Target, an HTH domain-containing protein from Eubacteriales: MIITEILKHGRENATRADELAAKLETTPRGLRSQIMRARDAGEIILYAPGGYGGYFLPSDDPEIAQKEMSAFYHVQAARCKHGLKAIAPVARKLGIPLGQLDFESEETL

Starting minibinder: SLSPAQRAELEALLRAAKAEMLAELSKERSHEEKDRAADEIYYRLALFLVDNVVNIDFDGFYDALKRGVDEPPPLDELEREFSAVIERYFQ

The predicted pose of the binder on its target:
């Protein structure tokens, strides 16, 4: 089975991780591996947290799809930025200069 | 920029998110349960930003959520941190 053939379009049609793993006849770890491989191949697989959340493909409506992808991006970008802040004290201890794009970032900020 | 109505709604959402996270942290919760609550809270804020075409960076609020999950200070200190972040946007 191919994961993108099982997943539905739109956040309202998200498939819970446990249900998706069952449909793929795999473990939770196996599911994460299949998601990662699909994303590495360029598939857009989104995730919404919560009790009725799960994995989904962007909506067939382009305007809604843009919002779904943007919300996913905002969450993942915040997670990445937070993780990068954790590196700074270690880099200072190691004497590694960690640069940031501050001139374009300042204009954006 | 935000309309007055959007601004009021956003401030209400951020203050409710603060209250929700502090309430979760006052309970006996596993690290996983706290992390899930933080993710759900932030996702709702992300949906508001997208729905209203808001170009505001709330990294400071996300950082406070994750401090509550990973390295929780006393709750009154964390409450002040959340409040300071919110006030930065709403003076």
């Amino acid at each position: 089975m191919i994961i993108t053939e099982i997943l539905k379009h739109g956040r309202e049609n998200a498939t819970r991780a446990d249900e998706l793993a069952a449909k793929l006849e795999t473990t939770p770890r196996g599911l994460r591996s299949q998601i990662m491989r699909a994303r590495d191949a360029g598939e857009i697989i989104l995730y919404a947290p919560g009790g009725y959340g799960g994995y989904f493909l962007p909506s067939d409506d382009p305007e809604i799809a843009q919002k779904e992808m943007s919300a996913f991006y905002h969450v993942q970008a915040a997670r990445c930025k937070h993780g990068l802040k954790a590196i700074a004290p270690v880099a200072r201890k190691l004497g590694i200069p960690l640069g940031q794009l501050d001139f374009e970032s300042e204009e954006t900020l | 920029s935000l309309s007055p109505a959007q601004r009021a709604e956003l401030e209400a959402l951020l203050r409710a998110a603060k209250a929700e996270m502090l309430a979760e942290l006052s309970k006996e919760r596993s690290h996983e349960e706290k992390d899930r609550a933080a993710d759900e809270i932030y996702y709702r804020l992300a949906l508001f930003l997208v729905d209203n075409v808001v170009n505001i960076d709330f990294d400071g609020f996300y950082d406070a959520l994750k401090r509550g999950v990973d390295e929780p200070p006393p709750l009154d200190e964390l409450e002040r941190e959340f409040s300071a972040v919110i006030e930065r946007y709403f003076q």

All structures here were predicted, and every statement about binding was inferred from them rather than measured.

## Mutant 1

E40Y/Y42W/D51V ranked far lower than the starting design, which remained the incumbent. Binder Glu40 had rested against target Pro49 and Gly50, and binder Tyr42 against target Val75 and Ala78, while binder Asp51 had only grazed the target. The mutant could not be placed reliably. Larger rings on helix 2 may have crowded the interface, but no single substitution could be blamed.

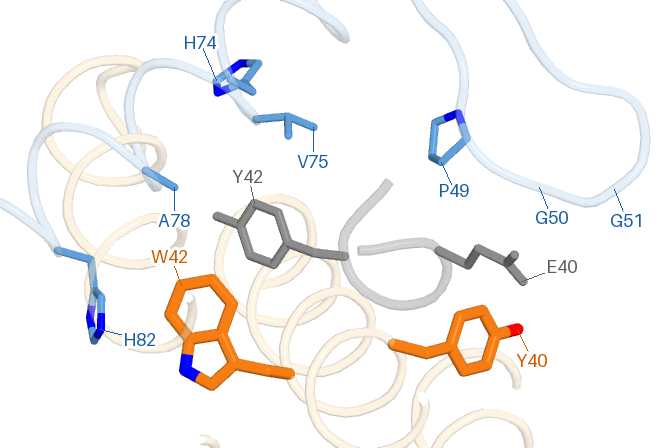
E40Y and Y42W overlaid on the incumbent's pose, with old side chains gray, new ones orange, and target residues, including Pro49, Val75 and Ala78, blue. The close-ups each come from a single predicted structure, whose polar contacts are dashed; the text goes by what most predictions agree on, which may be fewer bonds.

## Mutant 2

Predicted affinity rose with L49M, which was carried forward. Leu49, on binder helix 2, had made no consistent contact, whereas methionine lay against target His74. Its longer, flexible side chain probably reached a ring that branched leucine could not. A salt bridge also appeared between binder Asp35 and target Arg79.

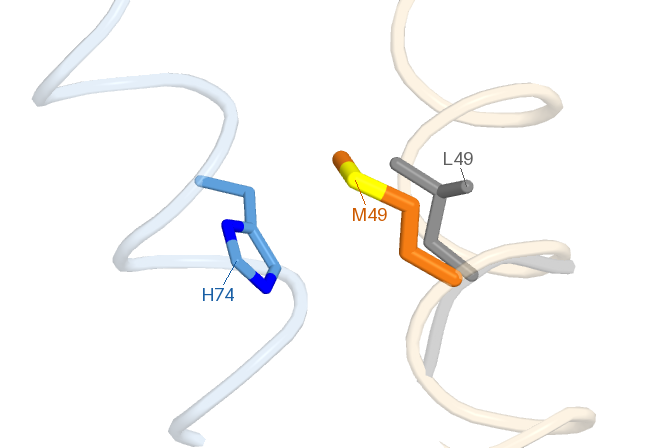
L49M beside target His74.

## Mutant 3

Y62K was expected to hurt badly. The tyrosine on binder helix 3 had nestled against target Ala78, Arg79 and His82, and with lysine no dependable complex emerged. Losing a broad ring and bringing a positive charge near the arginine could both have contributed.

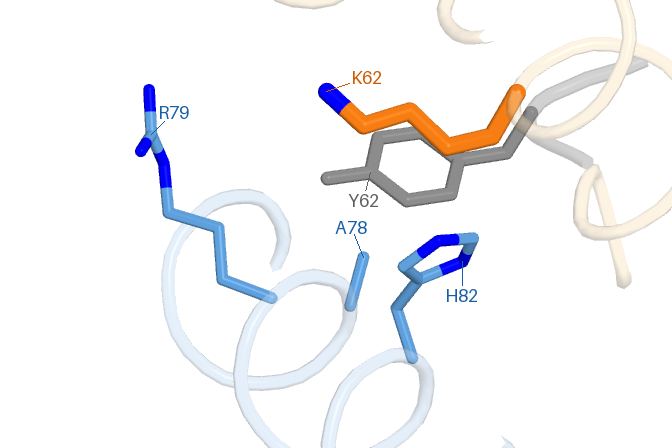
Y62K with target Ala78, Arg79 and His82.

## Mutant 4

Y42F left predicted affinity about unchanged and was not kept. Phenylalanine on helix 2 covered target Val75 and Ala78 just as tyrosine had, suggesting that this nonpolar patch used the ring and had little need of the hydroxyl.

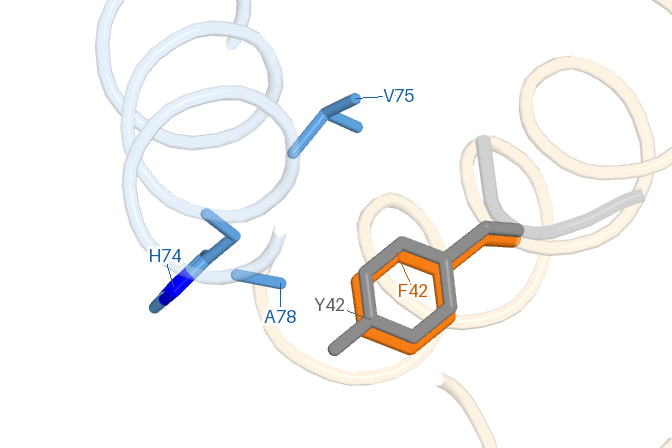
Y42F with target His74, Val75 and Ala78.

## Mutant 5

The L47F mutant was predicted to bind worse than the incumbent. Leucine on helix 2 had only brushed target Arg11 and Ala71, while phenylalanine pressed against target Lys67 and Ala71. Binder Asp51 gained a salt bridge to target Lys67, but binder Val50 lost contact with target Ala71, so the ring may have displaced a useful neighbor.

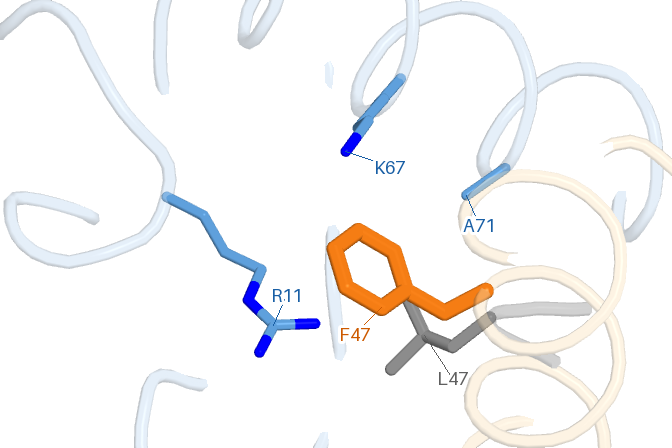
L47F among target Arg11, Lys67 and Ala71.

## Mutant 6

With Y43D, predicted affinity fell sharply. Binder Tyr43 had extended from helix 2 across target Arg11, Ala48, Pro49, Ala71 and Val75, and the mutant had no trustworthy binding position. A short, charged aspartate was probably ill suited to this largely nonpolar surface.

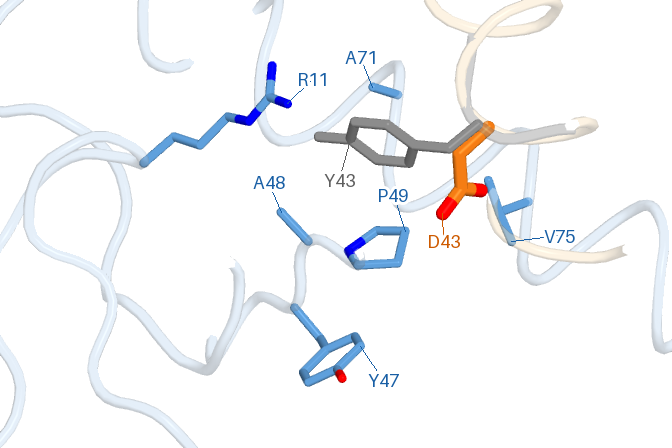
Y43D overlaid on the incumbent's pose, near target Arg11, Ala48, Pro49, Ala71 and Val75.

## Mutant 7

Y43A ranked lower than the incumbent. Of the tyrosine's broad contacts, alanine retained only a faint touch on target Pro49 and Val75. Binder Asp39 and Ala46 gained contacts, while binder Val50 lost target Ala71. The milder loss than with aspartate suggested that removing the ring was one cost and burying a charge another.

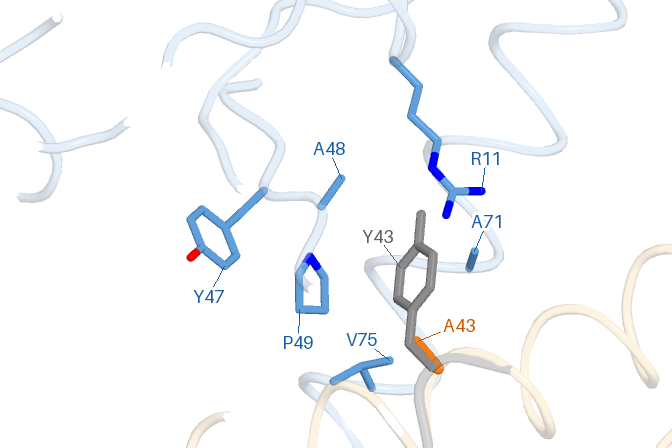
Y43A with target Arg11, Pro49, Ala71 and Val75.

## Mutant 8

Y42E was expected to give a much weaker binder. The tyrosine had covered target Val75 and Ala78, and with glutamate the binder's placement became uncertain. Since phenylalanine had been tolerated, the likely problem was trading a ring for a charge against nonpolar side chains.

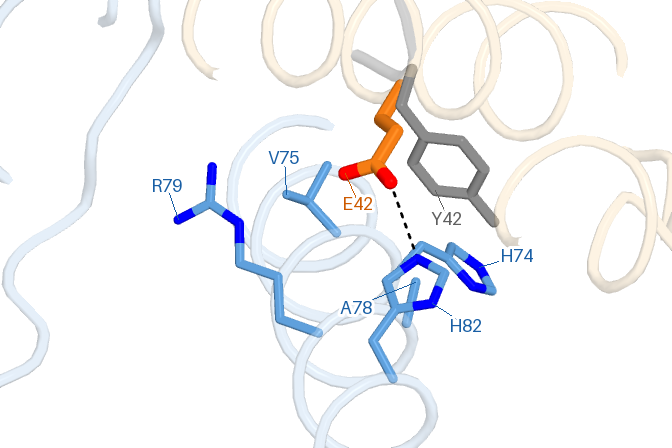
Y42E near target Val75, Ala78 and Arg79.

## Mutant 9

D35E/R36E/K66Q ranked higher and became the incumbent. On binder helix 2, Glu35 kept the aspartate's salt bridge to target Arg79, and Glu36 lightly touched target Gly50, where arginine had made no lasting contact. On helix 3, Gln66 stayed against target His82 without the lysine's charge near target Arg79.

Binder Glu40 also gained a hydrogen bond to the backbone of target Gly51, and binder Asp39 and Tyr43 reached target Pro49 and Tyr52, respectively. A more negative binder may have suited this basic site, though the substitutions were not separated here.

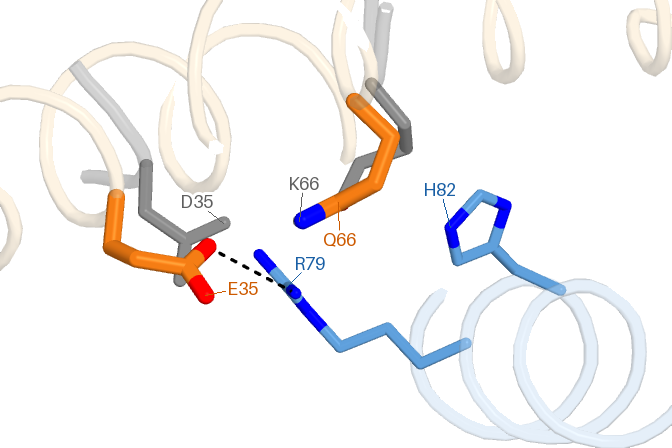
K66Q and D35E with target Arg79 and His82.

## Mutant 10

Predicted affinity fell steeply with D39I/R44M/Q66I. On binder helix 2, Ile39 gave up the aspartate's salt bridge to target Arg79, and Met44 lost the arginine's slight contact with target Tyr52. Binder Ile66 still met target His82. The links from binder Glu35, Glu40 and Tyr43 to target Arg79, Gly51 and Arg11, respectively, also disappeared. Lost polar pairing was a plausible cause, though each substitution's share was unclear.

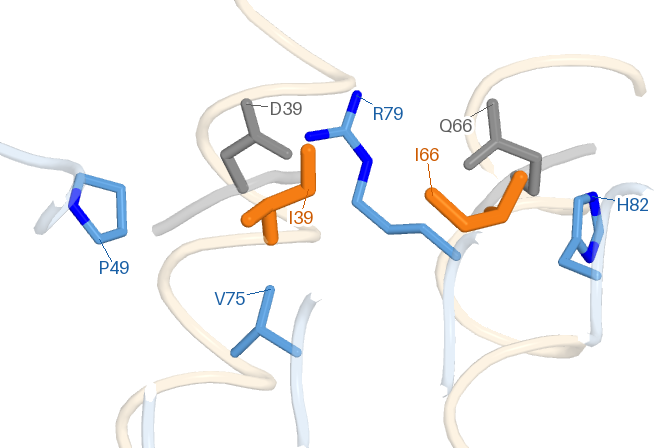
D39I and Q66I with target Pro49, Val75, Arg79 and His82.

## Mutant 11

E40Q/R44E/N55I was expected to hurt. Binder Gln40 stayed against target Pro49 and Gly50 but lacked the glutamate's hydrogen bond to target Gly51. In the binder's loop, Ile55 skimmed target His74 as asparagine had. Binder positions 43, 44 and 47 all lost touch with target Tyr52, and binder Glu35 lost its salt bridge. Together, the substitutions appeared to loosen the hold on the target's loop.

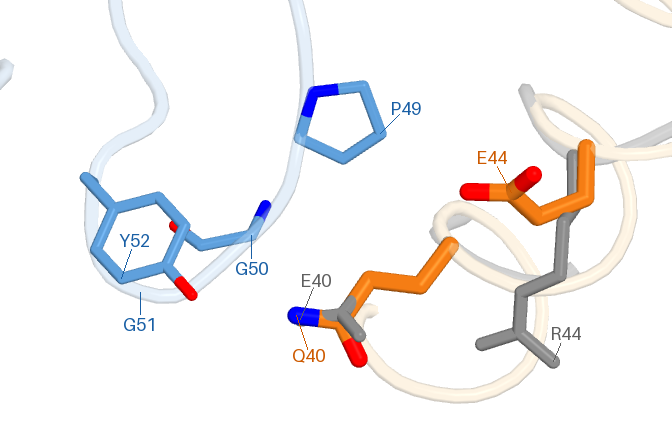
E40Q and R44E beside target Pro49, Gly50, Gly51 and Tyr52.

## Mutant 12

The charge reversal D59K was predicted to bind worse. Asp59, on binder helix 3, had formed salt bridges with target Lys81 and Lys85. Lysine lost both and sat close to the latter, probably turning attraction into repulsion.

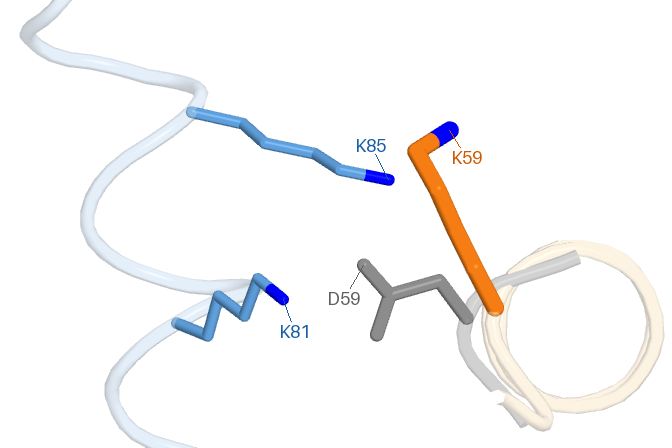
D59K with target Lys81 and Lys85.

## Mutant 13

Q66K was expected to help, and the restored lysine was carried forward. Both side chains leaned from helix 3 onto target His82, and binder Glu35 lost its salt bridge to target Arg79, so the contacts did not explain the gain. The result did suggest that mutant 9 owed its advantage to D35E, R36E or both.

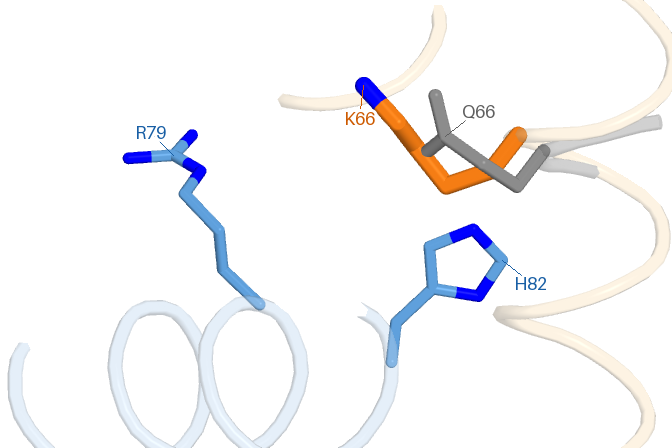
Q66K beside target Arg79 and His82.

## Mutant 14

Y43E/D59W/D63Y ranked far lower than the new incumbent. Binder Glu43 paired with target Arg11 and still met target Pro49, but lost the tyrosine's other contacts. On binder helix 3, Trp59 spread over target Lys81, His82 and Lys85, while Tyr63 scarcely reached the histidine. The two aspartates' salt bridges to those lysines were gone, as was the hydrogen bond from binder Asp63 to target His82. The new contacts apparently could not repay these combined losses.

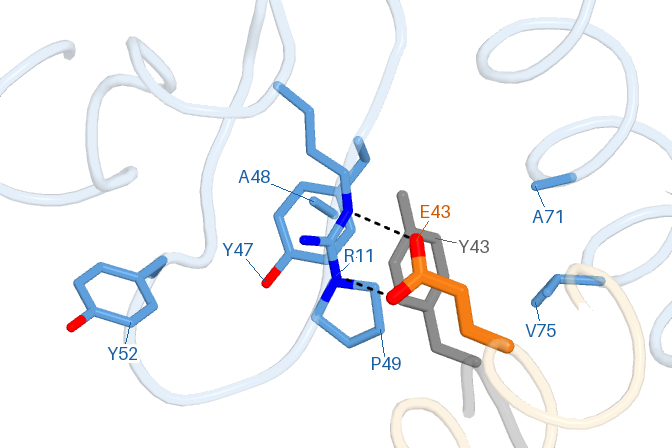
Y43E with target Arg11, Pro49, Tyr52, Ala71 and Val75.

## Mutant 15

R44M alone was predicted to bind much worse. In the incumbent, Arg44 on binder helix 2 lay against target Tyr52 and hydrogen-bonded to it. Methionine made no stable contact, and binder Glu36 slipped off target Gly50. The arginine's polar tip probably helped secure this loop, and its removal may also have mattered in mutants 10 and 11.

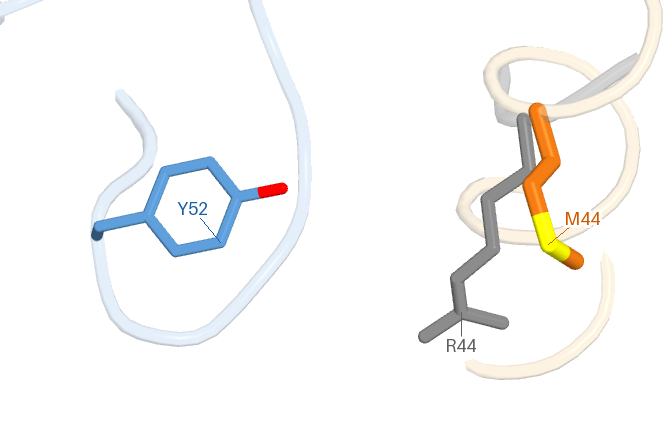
R44M beside target Tyr52.

## Mutant 16

A far weaker binder was expected from L47G/M49A/Y62W. Binder Leu47 had touched target Tyr52, binder Met49 target His74, and binder Tyr62 target Ala78, Arg79 and His82. No convincing complex was predicted for the mutant. Lost nonpolar surface, a helix-loosening glycine and an oversized ring were all possible causes.

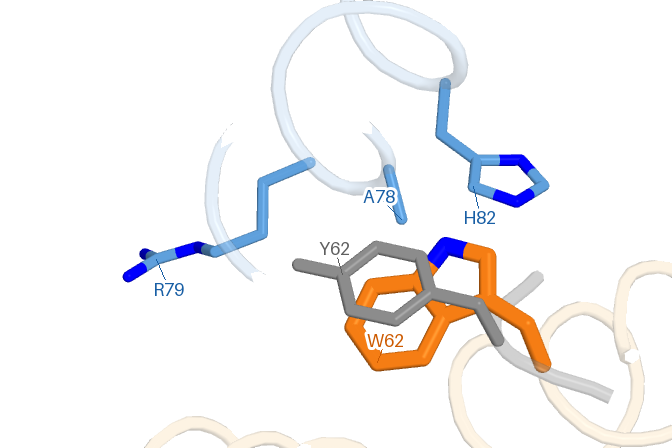
Y62W with target Ala78, Arg79 and His82.

## Mutant 17

Predicted affinity fell with D39E/M49E/K66I. Binder Glu39 preserved the salt bridge to target Arg79 and added contact with target Val75, and binder Ile66 remained against target His82. Binder Glu49, however, hardly reached target His74, where methionine had rested. This was the most visible loss, although it was not tested alone.

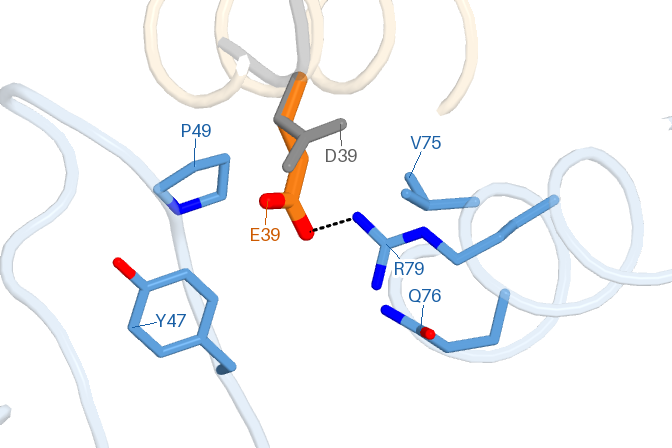
D39E near target Pro49, Val75 and Arg79.

## Mutant 18

L47F, repeated on the current incumbent, ranked much lower. Leucine now lay against target Tyr52, but phenylalanine again settled on target Lys67 and Ala71, and binder Asp51 again paired with that lysine. Binder Glu36 lost target Gly50, and binder Glu40 lost target Gly51 and Tyr52. The penalty may have exceeded that in mutant 5 because there were more loop contacts to disrupt.

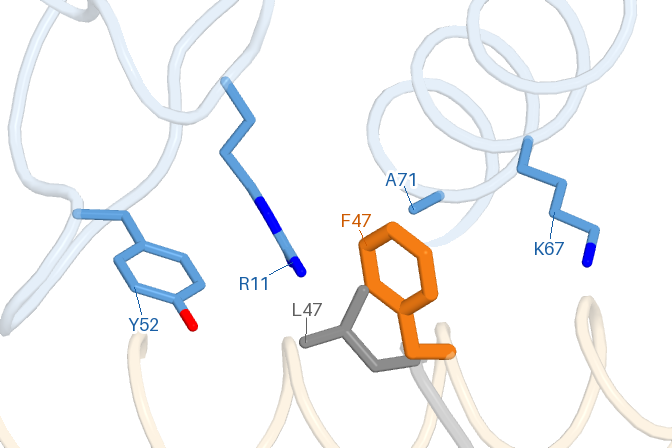
L47F with target Arg11, Tyr52, Lys67 and Ala71.

## Final design and target preferences

Mutant 13 was the best design overall. It carried D35E/R36E/L49M and ranked far higher than the start, with a confidently predicted interface.

Final sequence: SLSPAQRAELEALLRAAKAEMLAELSKERSHEEKEEAADEIYYRLALFMVDNVVNIDFDGFYDALKRGVDEPPPLDELEREFSAVIERYFQ

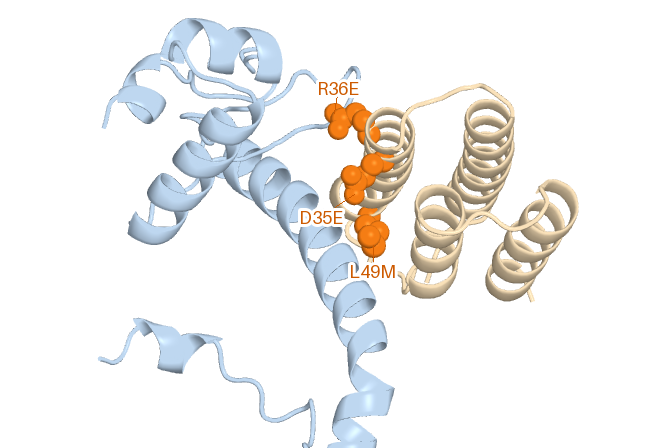
The final complex, with the target pale blue, the binder pale orange, and the D35E/R36E/L49M side chains as orange spheres.

The predictions favored an aromatic center, with binder Tyr43 spanning target Pro49, Ala71 and Val75, and binder Tyr62 against target Ala78, Arg79 and His82. Either tyrosine or phenylalanine served at binder position 42. Nearby, methionine was preferred at binder position 49, facing target His74, and leucine at 47, facing target Tyr52, while binder Ala46 and Val50 lay along the target's helix.

Around this center, the higher-ranked designs set acidic binder residues opposite basic target ones: Asp39 with Arg79, Asp59 with Lys81, and Asp63 with Lys85. Binder Glu36, Glu40 and Arg44 supplied hydrogen bonds to the target's loop from Tyr47 to Tyr52. Negative charge was not favored everywhere, since binder Arg44 outranked methionine and binder Lys66 outranked glutamine.

The predictions argued against charged replacements for the binder's central rings, a small residue at position 43, phenylalanine at 47, a positive charge at 59, and substitutions that gave up hydrogen bonds to the target's loop.